Student: The target is bacterial molybdenum cofactor guanylyltransferase: MDNITSTPRFSALILAGGQSSRMGQDKAQLLLNGQSLLQHMQQLASAAGASELLLSRNQPGYIEDTVPQAGPLAGILAALDHCSSPLLLVLPIDTPLLSSISLQRLLQQAMACNNAAHFEQSPLPCVLPVNAELKALITRQLQQGQRSVKALLAGLNAIAMAAPATELLNTNTPQDWQLCLNLFNNGEHYAKA

The starting nanobody is: QLQLVESGGGLVQAGGSLRLSCTASGSTGLMGWFRQGPGKEREFVAVINYDGIYTYYVDSVKGRFTISRDNAKNTLYLQMNSLKSEDTAVYYCAANRLLEPDKIYWGKGTRVTVSS

Co-folded model of the target and the binder:
Amino acid sequence: MDNITSTPRFSALILAGGQSSRMGQDKAQLLLNGQSLLQHMQQLASAAGASELLLSRNQPGYIEDTVPQAGPLAGILAALDHCSSPLLLVLPIDTPLLSSISLQRLLQQAMACNNAAHFEQSPLPCVLPVNAELKALITRQLQQGQRSVKALLAGLNAIAMAAPATELLNTNTPQDWQLCLNLFNNGEHYAKA
Amino acid sequence: QLQLVESGGGLVQAGGSLRLSCTASGSTGLMGWFRQGPGKEREFVAVINYDGIYTYYVDSVKGRFTISRDNAKNTLYLQMNSLKSEDTAVYYCAANRLLEPDKIYWGKGTRVTVSS
Repeated sequence: MDNITSTPRFSALILAGGQSSRMGQDKAQLLLNGQSLLQHMQQLASAAGASELLLSRNQPGYIEDTVPQAGPLAGILAALDHCSSPLLLVLPIDTPLLSSISLQRLLQQAMACNNAAHFEQSPLPCVLPVNAELKALITRQLQQGQRSVKALLAGLNAIAMAAPATELLNTNTPQDWQLCLNLFNNGEHYAKA
Repeated sequence: QLQLVESGGGLVQAGGSLRLSCTASGSTGLMGWFRQGPGKEREFVAVINYDGIYTYYVDSVKGRFTISRDNAKNTLYLQMNSLKSEDTAVYYCAANRLLEPDKIYWGKGTRVTVSS
């Protein structure tokens, strides 16, 4: 069947739990056009070609962190025990405008450089090479009280790629969506053409 | 440079249907429809992400309009059903280039007139 555009084999982890990924409540259940943010991100991971989907939240049926309120690094660490692929794509739930093609380019960059990759404006989404050194680094950073993906990416000297800025917009409500689109409508490109 | 060309506008009776198309000269990321009625400011109608997984509509058109896209043809669609006189407007296609989202391009518009 179609080799999904030479995208390397990867597992996808959606960070859907805890206070560090959202405002302390389960925003993954917020409805957008009759579909939750979690459902949107799951469909996006599938469209990007994920070989498996891992969900990280503190609820039955999901991968649970080993340390409550430990943040996204704890979620990644827990997921590594379940990861069956050499690459792990880590997705937030609050950027539904991401495209599968942007995610595939991150994956290609991480494979080509044999290193982690992310977009310049944000530590998430990111791609992490799955290996013992990653697990050891996360474990050390958590022991030292570091909990952010930004700190992890710095410790890995991760590759930062140019951002698809509109794809990284946080659209938590329909009103935020309309505001963001109005700001782009006032951009110079249309008026100067 | 990305060019967007809308088509499918016309005169239609209230309650009728129209399907608008917008063909892009290259690959697009985020795409959407806006409209400008007589004496009004341009307003958002609908948006769709690259994969077609996420769509969003202004409240006044929910349930009547459907946005869709065909990336193989670089074409955006708007199916408009149950048209009302207040839907009379020039409809504009907007998009950015795939993977280059720092500039929004606009079509020149297609006119929709809904008669009572």

Tutor: All structures and binding outcomes here are computed predictions, with no laboratory measurement behind them.

Student: Numbering sequentially along each chain, what does the binder substitution Ile53His do?

Tutor: Ile53 rests against the target's Gln43. With histidine, the candidate is less likely to bind than the start, by the model. It has no reliable pose, so I can only infer that a polar ring suits this spot less well than a hydrophobic side chain. The start remains the working design.

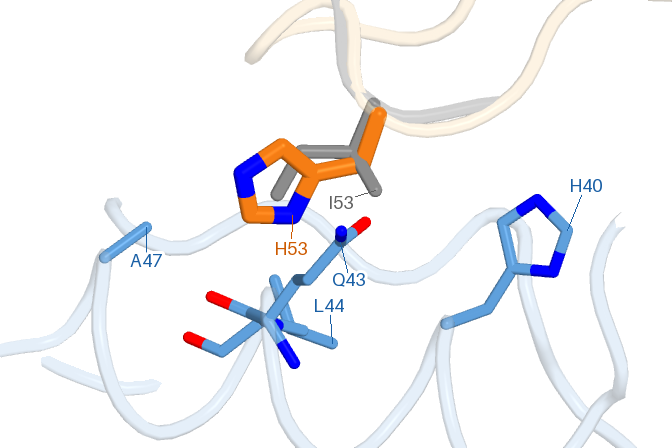
Ile53His is overlaid on the earlier pose, with the old side chain gray, the new one orange, and target His40, Gln43, Leu44 and Ala47 blue. The close-ups each come from a single predicted structure, whose polar contacts are dashed; the text goes by what most predictions agree on, which may be fewer bonds.

Student: What about Asp51Glu?

Tutor: Asp51 sits against target Ser100, hydrogen bonding to both its backbone and its side chain. The model makes binding less likely with glutamate and cannot place the binder with confidence. The charge is unchanged, so the extra carbon probably pushes the carboxylate out of position for those bonds.

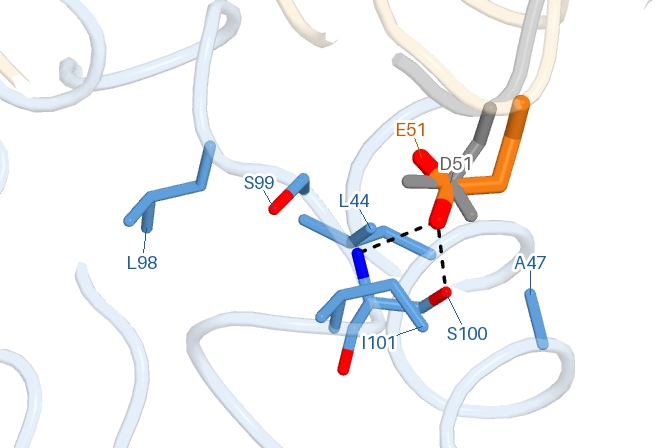
Asp51Glu is shown with target Leu98, Ser99, Ser100 and Ile101.

Student: And Leu30Val?

Tutor: Leu30 only grazes target Leu97. This candidate is more likely to bind, by the model, and becomes the working design. Valine meets target Leu97, Thr166 and Glu167, and the pose shifts. Binder Phe34 gains target Leu181, binder Val47 gains Leu97, and binder Phe44 trades Leu181 for Trp177. The shorter side chain may let the whole face settle more snugly.

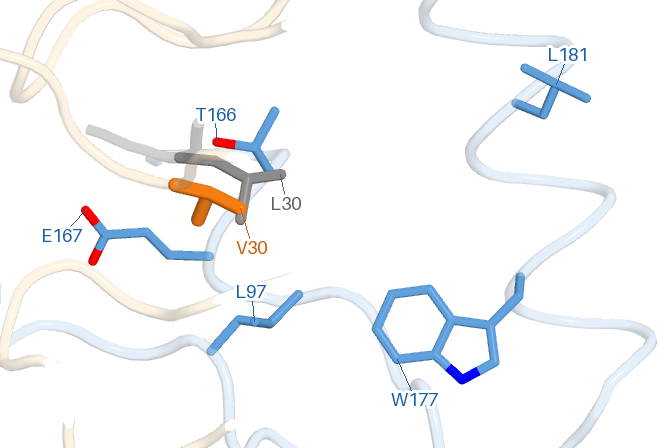
Leu30Val appears with target Leu97, Thr166, Glu167, Trp177 and Leu181.

Student: How does Ile53Leu compare?

Tutor: In the working design, Ile53 touches target His40 and Gln43. The predicted chance of binding is about the same, so isoleucine stays. Leucine keeps Gln43 but loses His40, while binder Val30 and Phe34 pick up target Trp177 and binder Phe44 reaches target Pro174. A hydrophobic residue of equal size seems an acceptable exchange.

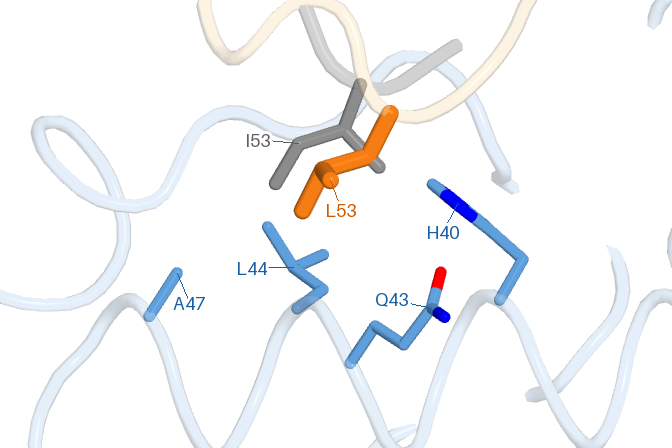
Ile53Leu is drawn beside target His40, Gln43, Leu44 and Ala47.

Student: What happens with Asn96Leu?

Tutor: Binder Asn96 hydrogen bonds to target Thr166. By the model, leucine leaves the candidate less likely to bind. It touches target Thr166 and Phe184, but the hydrogen bond goes, and binder Val30 loses target Thr166 and Glu167. New contacts from binder Tyr54, Thr55 and Tyr56 around target Leu32 and Asn33 evidently do not compensate. Leucine may be too bulky here.

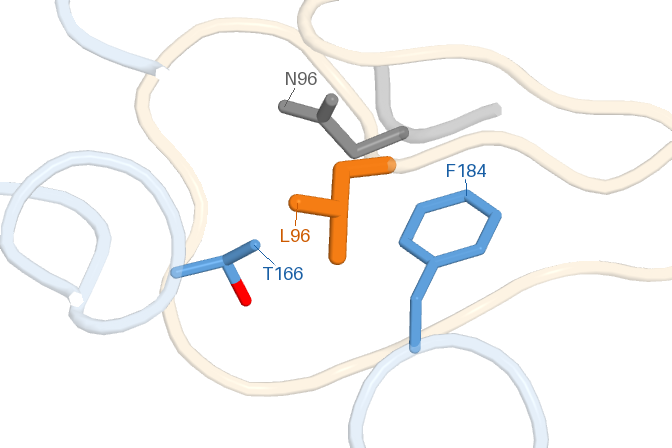
Asn96Leu is shown with target Thr166 and Phe184.

Student: How does Tyr50Glu fare?

Tutor: Tyr50 lies against target Ser99 and Ile101. Binding becomes far less likely in the prediction, and no dependable pose emerges. Presumably the ring covers the nonpolar Ile101 in a way that a charged side chain cannot.

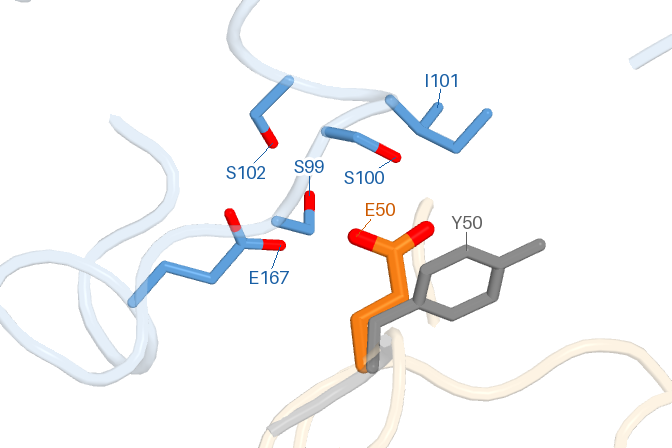
Tyr50Glu is laid onto the earlier pose near target Ser99, Ser100 and Ile101.

Student: What does Asp51Gln give?

Tutor: It replaces the aspartate bonded to target Ser100, and the candidate is far less likely to bind, by the model. Its placement is uncertain. Glutamine has glutamate's extra length and also lacks the charge, which suggests that both reach and charge matter.

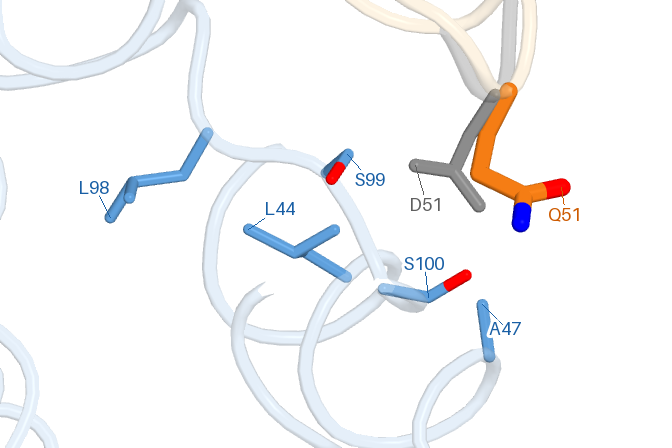
Asp51Gln is superimposed on the earlier pose beside target Leu98, Ser99 and Ser100.

Student: And Asp51Phe?

Tutor: The same contacts with target Ser100 are at stake. The model rates this candidate much less likely to bind and offers no trustworthy arrangement. Phenylalanine's side chain cannot form those hydrogen bonds and is probably too large for the site.

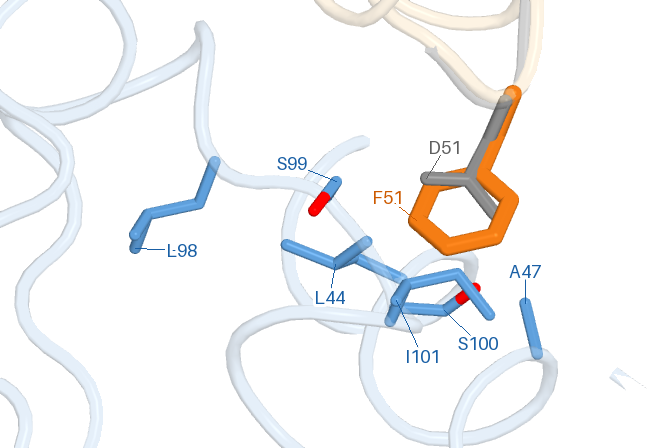
Asp51Phe is placed on the earlier pose with target Leu98, Ser99, Ser100 and Ile101.

Student: What about Asn96Thr?

Tutor: The working design still has Asn96, hydrogen bonded to target Thr166. Threonine makes binding more likely, by the model, and is carried forward alongside Val30. It nestles against Thr166 without the hydrogen bond, so that bond appears dispensable. Given the leucine result, a compact fit may be what counts, though the contacts alone do not explain the gain.

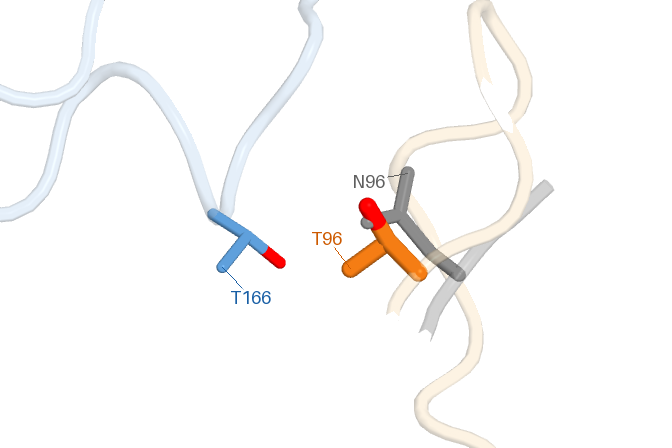
Asn96Thr is shown next to target Thr166.

Student: What does Asp102Ser do?

Tutor: Binder Asp102 only skims target Ala163, Ala165 and Phe184. The modelled likelihood of binding is essentially unchanged, and aspartate stays. Serine brushes the same residues plus Thr166, and binder Pro101 gains a backbone-to-backbone hydrogen bond with that threonine. The side chain at 102 seems too peripheral to matter much.

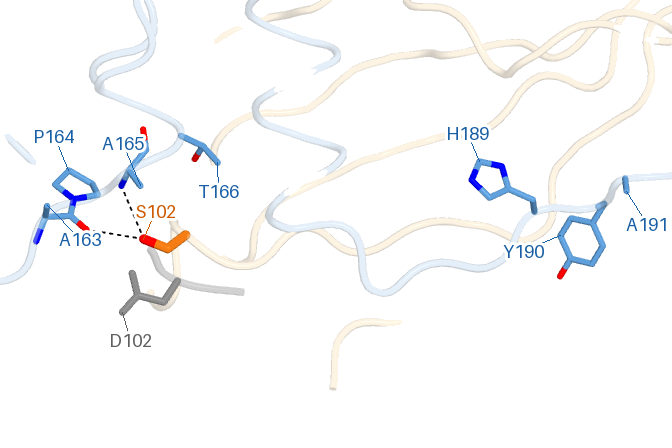
Asp102Ser appears with target Ala163, Pro164, Ala165 and Thr166.

Student: How does Asp51Gln fare with Thr96 in the binder?

Tutor: Asp51 still holds target Ser100 through its hydrogen bonds. Once again the candidate is far less likely to bind, by the model, and lacks a credible pose. The gain at position 96 apparently cannot offset losing this aspartate.

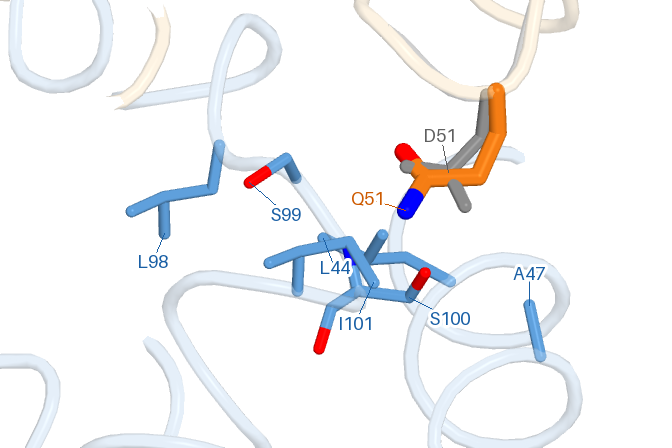
Asp51Gln is overlaid on the earlier pose near target Ser99, Ser100 and Ile101.

Student: What comes of Tyr54Leu + Leu98Phe + Ile104Val?

Tutor: Binder Tyr54 lies among target Leu37, His40, Pro96 and Leu97. Binder Leu98 hardly reaches target Ile101, and binder Ile104 leans on target Phe184. Together, the substitutions make predicted binding far less likely, with no pose firm enough to interpret. Losing the ring at 54 is a plausible cause, but added bulk at 98 or trimming at 104 could also contribute.

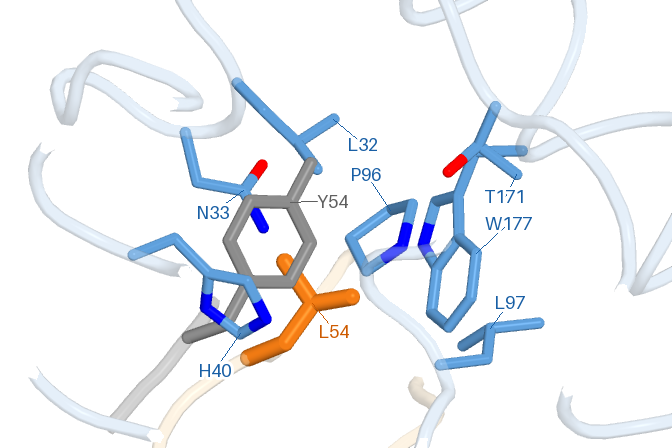
Tyr54Leu is drawn with target residues including His40, Pro96, Leu97 and Trp177.

Student: And Thr96Arg?

Tutor: Binder Thr96 sits against target Thr166. With arginine, the model finds binding much less likely and cannot settle on a pose. A long, charged side chain probably overfills the space, consistent with threonine being favored and leucine disfavored.

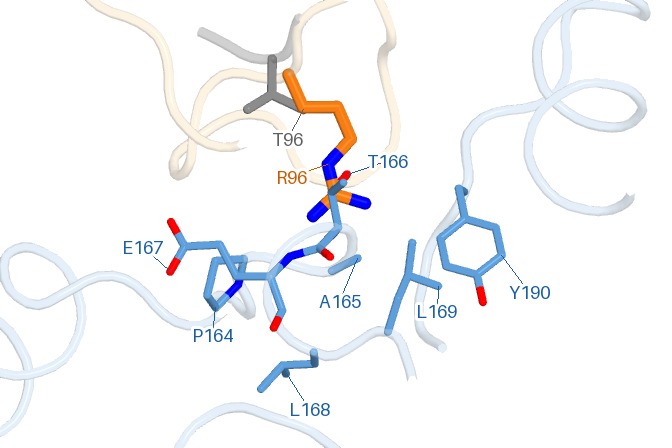
Thr96Arg is laid onto the earlier pose beside target Ala165, Thr166 and Glu167.

Student: What is the effect of Ile53Ala?

Tutor: Ile53 contacts His40 and Gln43 on a target helix. The alanine candidate is far less likely to bind, by the model. Its methyl group scarcely reaches target Gln35, His40 and Gln43. Binder Val30 also loses target Thr166 and Glu167, and binder Asp51 no longer packs closely against Ser100. Hydrophobic bulk here may help seat the wider interface.

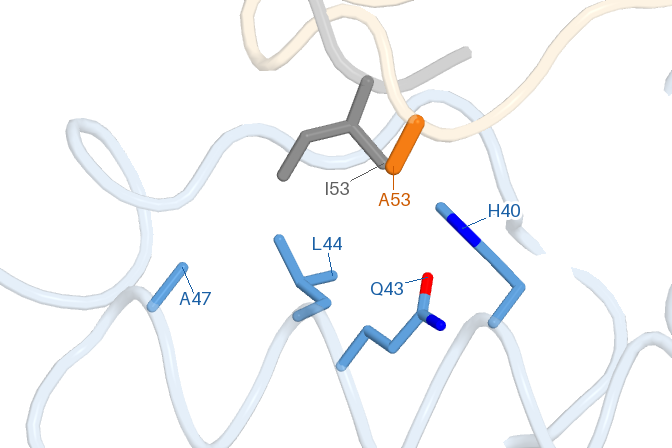
Ile53Ala is shown with target His40, Gln43, Leu44 and Ala47.

Student: How about Ile53Phe + Tyr54Phe + Pro101Asp?

Tutor: Ile53 touches target His40 and Gln43, and Tyr54 touches target Leu37, His40, Pro96 and Leu97. Binder Pro101 rests on target Pro164, with its backbone hydrogen bonded to Thr166. By the model, this candidate is more likely to bind, and it becomes the working design.

Phe53 keeps isoleucine's partners and extends along the target helix to Leu44 and Ala47. Phe54 exchanges target Leu37 for Trp177 and retains the rest. Asp101 lies against target Pro164, Ala165 and Thr166, hydrogen bonding to the backbones of the latter two and to the Thr166 side chain. Wider hydrophobic coverage and a carboxylate suited to the exposed amides at the start of a helix could both help, but no single substitution can take the credit.

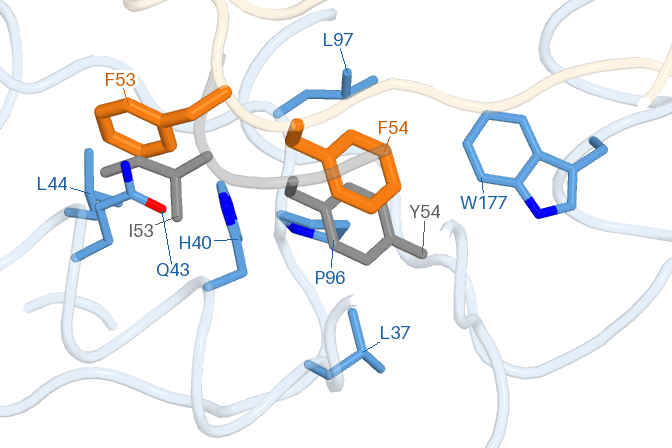
Ile53Phe + Tyr54Phe is shown with target Leu37, His40, Gln43, Leu44, Pro96, Leu97 and Trp177.

Student: Which design is best overall?

Tutor: That one, carrying Leu30Val + Ile53Phe + Tyr54Phe + Asn96Thr + Pro101Asp. It is far more likely to bind than the start, by the model, and its interface is predicted with confidence.

Its sequence is: QLQLVESGGGLVQAGGSLRLSCTASGSTGVMGWFRQGPGKEREFVAVINYDGFFTYYVDSVKGRFTISRDNAKNTLYLQMNSLKSEDTAVYYCAATRLLEDDKIYWGKGTRVTVSS

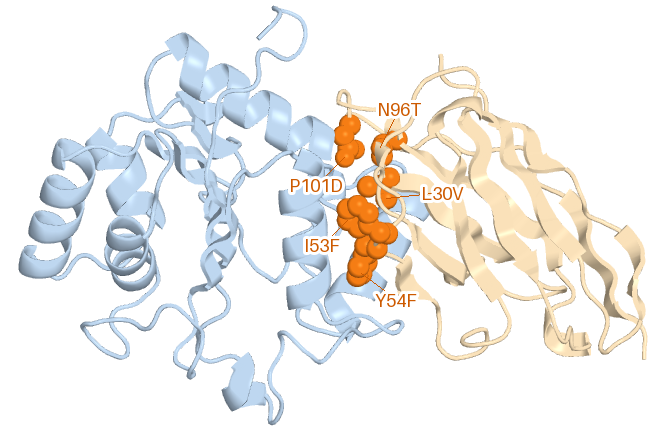
The whole final complex shows the target in pale blue and the binder in pale orange, with side chains that differ from the start as orange spheres.

Student: So what does this target want from a binder?

Tutor: The predictions favor hydrophobic coverage held in place by short polar side chains. On the binder, they favor Asp51 bonded to target Ser100, and the Tyr50 ring over target Ser99 and Ile101. Position 53 suits a sizeable hydrophobic residue against the target's His40 helix. Positions 30 and 96 suit compact, branched residues near target Thr166, namely valine and threonine.

Binder Phe53, Phe54 and Asp101 are favored as a set, with the ring at 54 against target Pro96, Leu97 and Trp177. Binder Phe34, Phe44, Val47, Tyr56, Ile104 and Trp106 cover the target helix bearing Trp177, Leu181 and Phe184, though none is tested alone.

The predictions argue against lengthening or neutralizing Asp51, putting glutamate at 50, using alanine or histidine at 53, and crowding position 96 with leucine or arginine.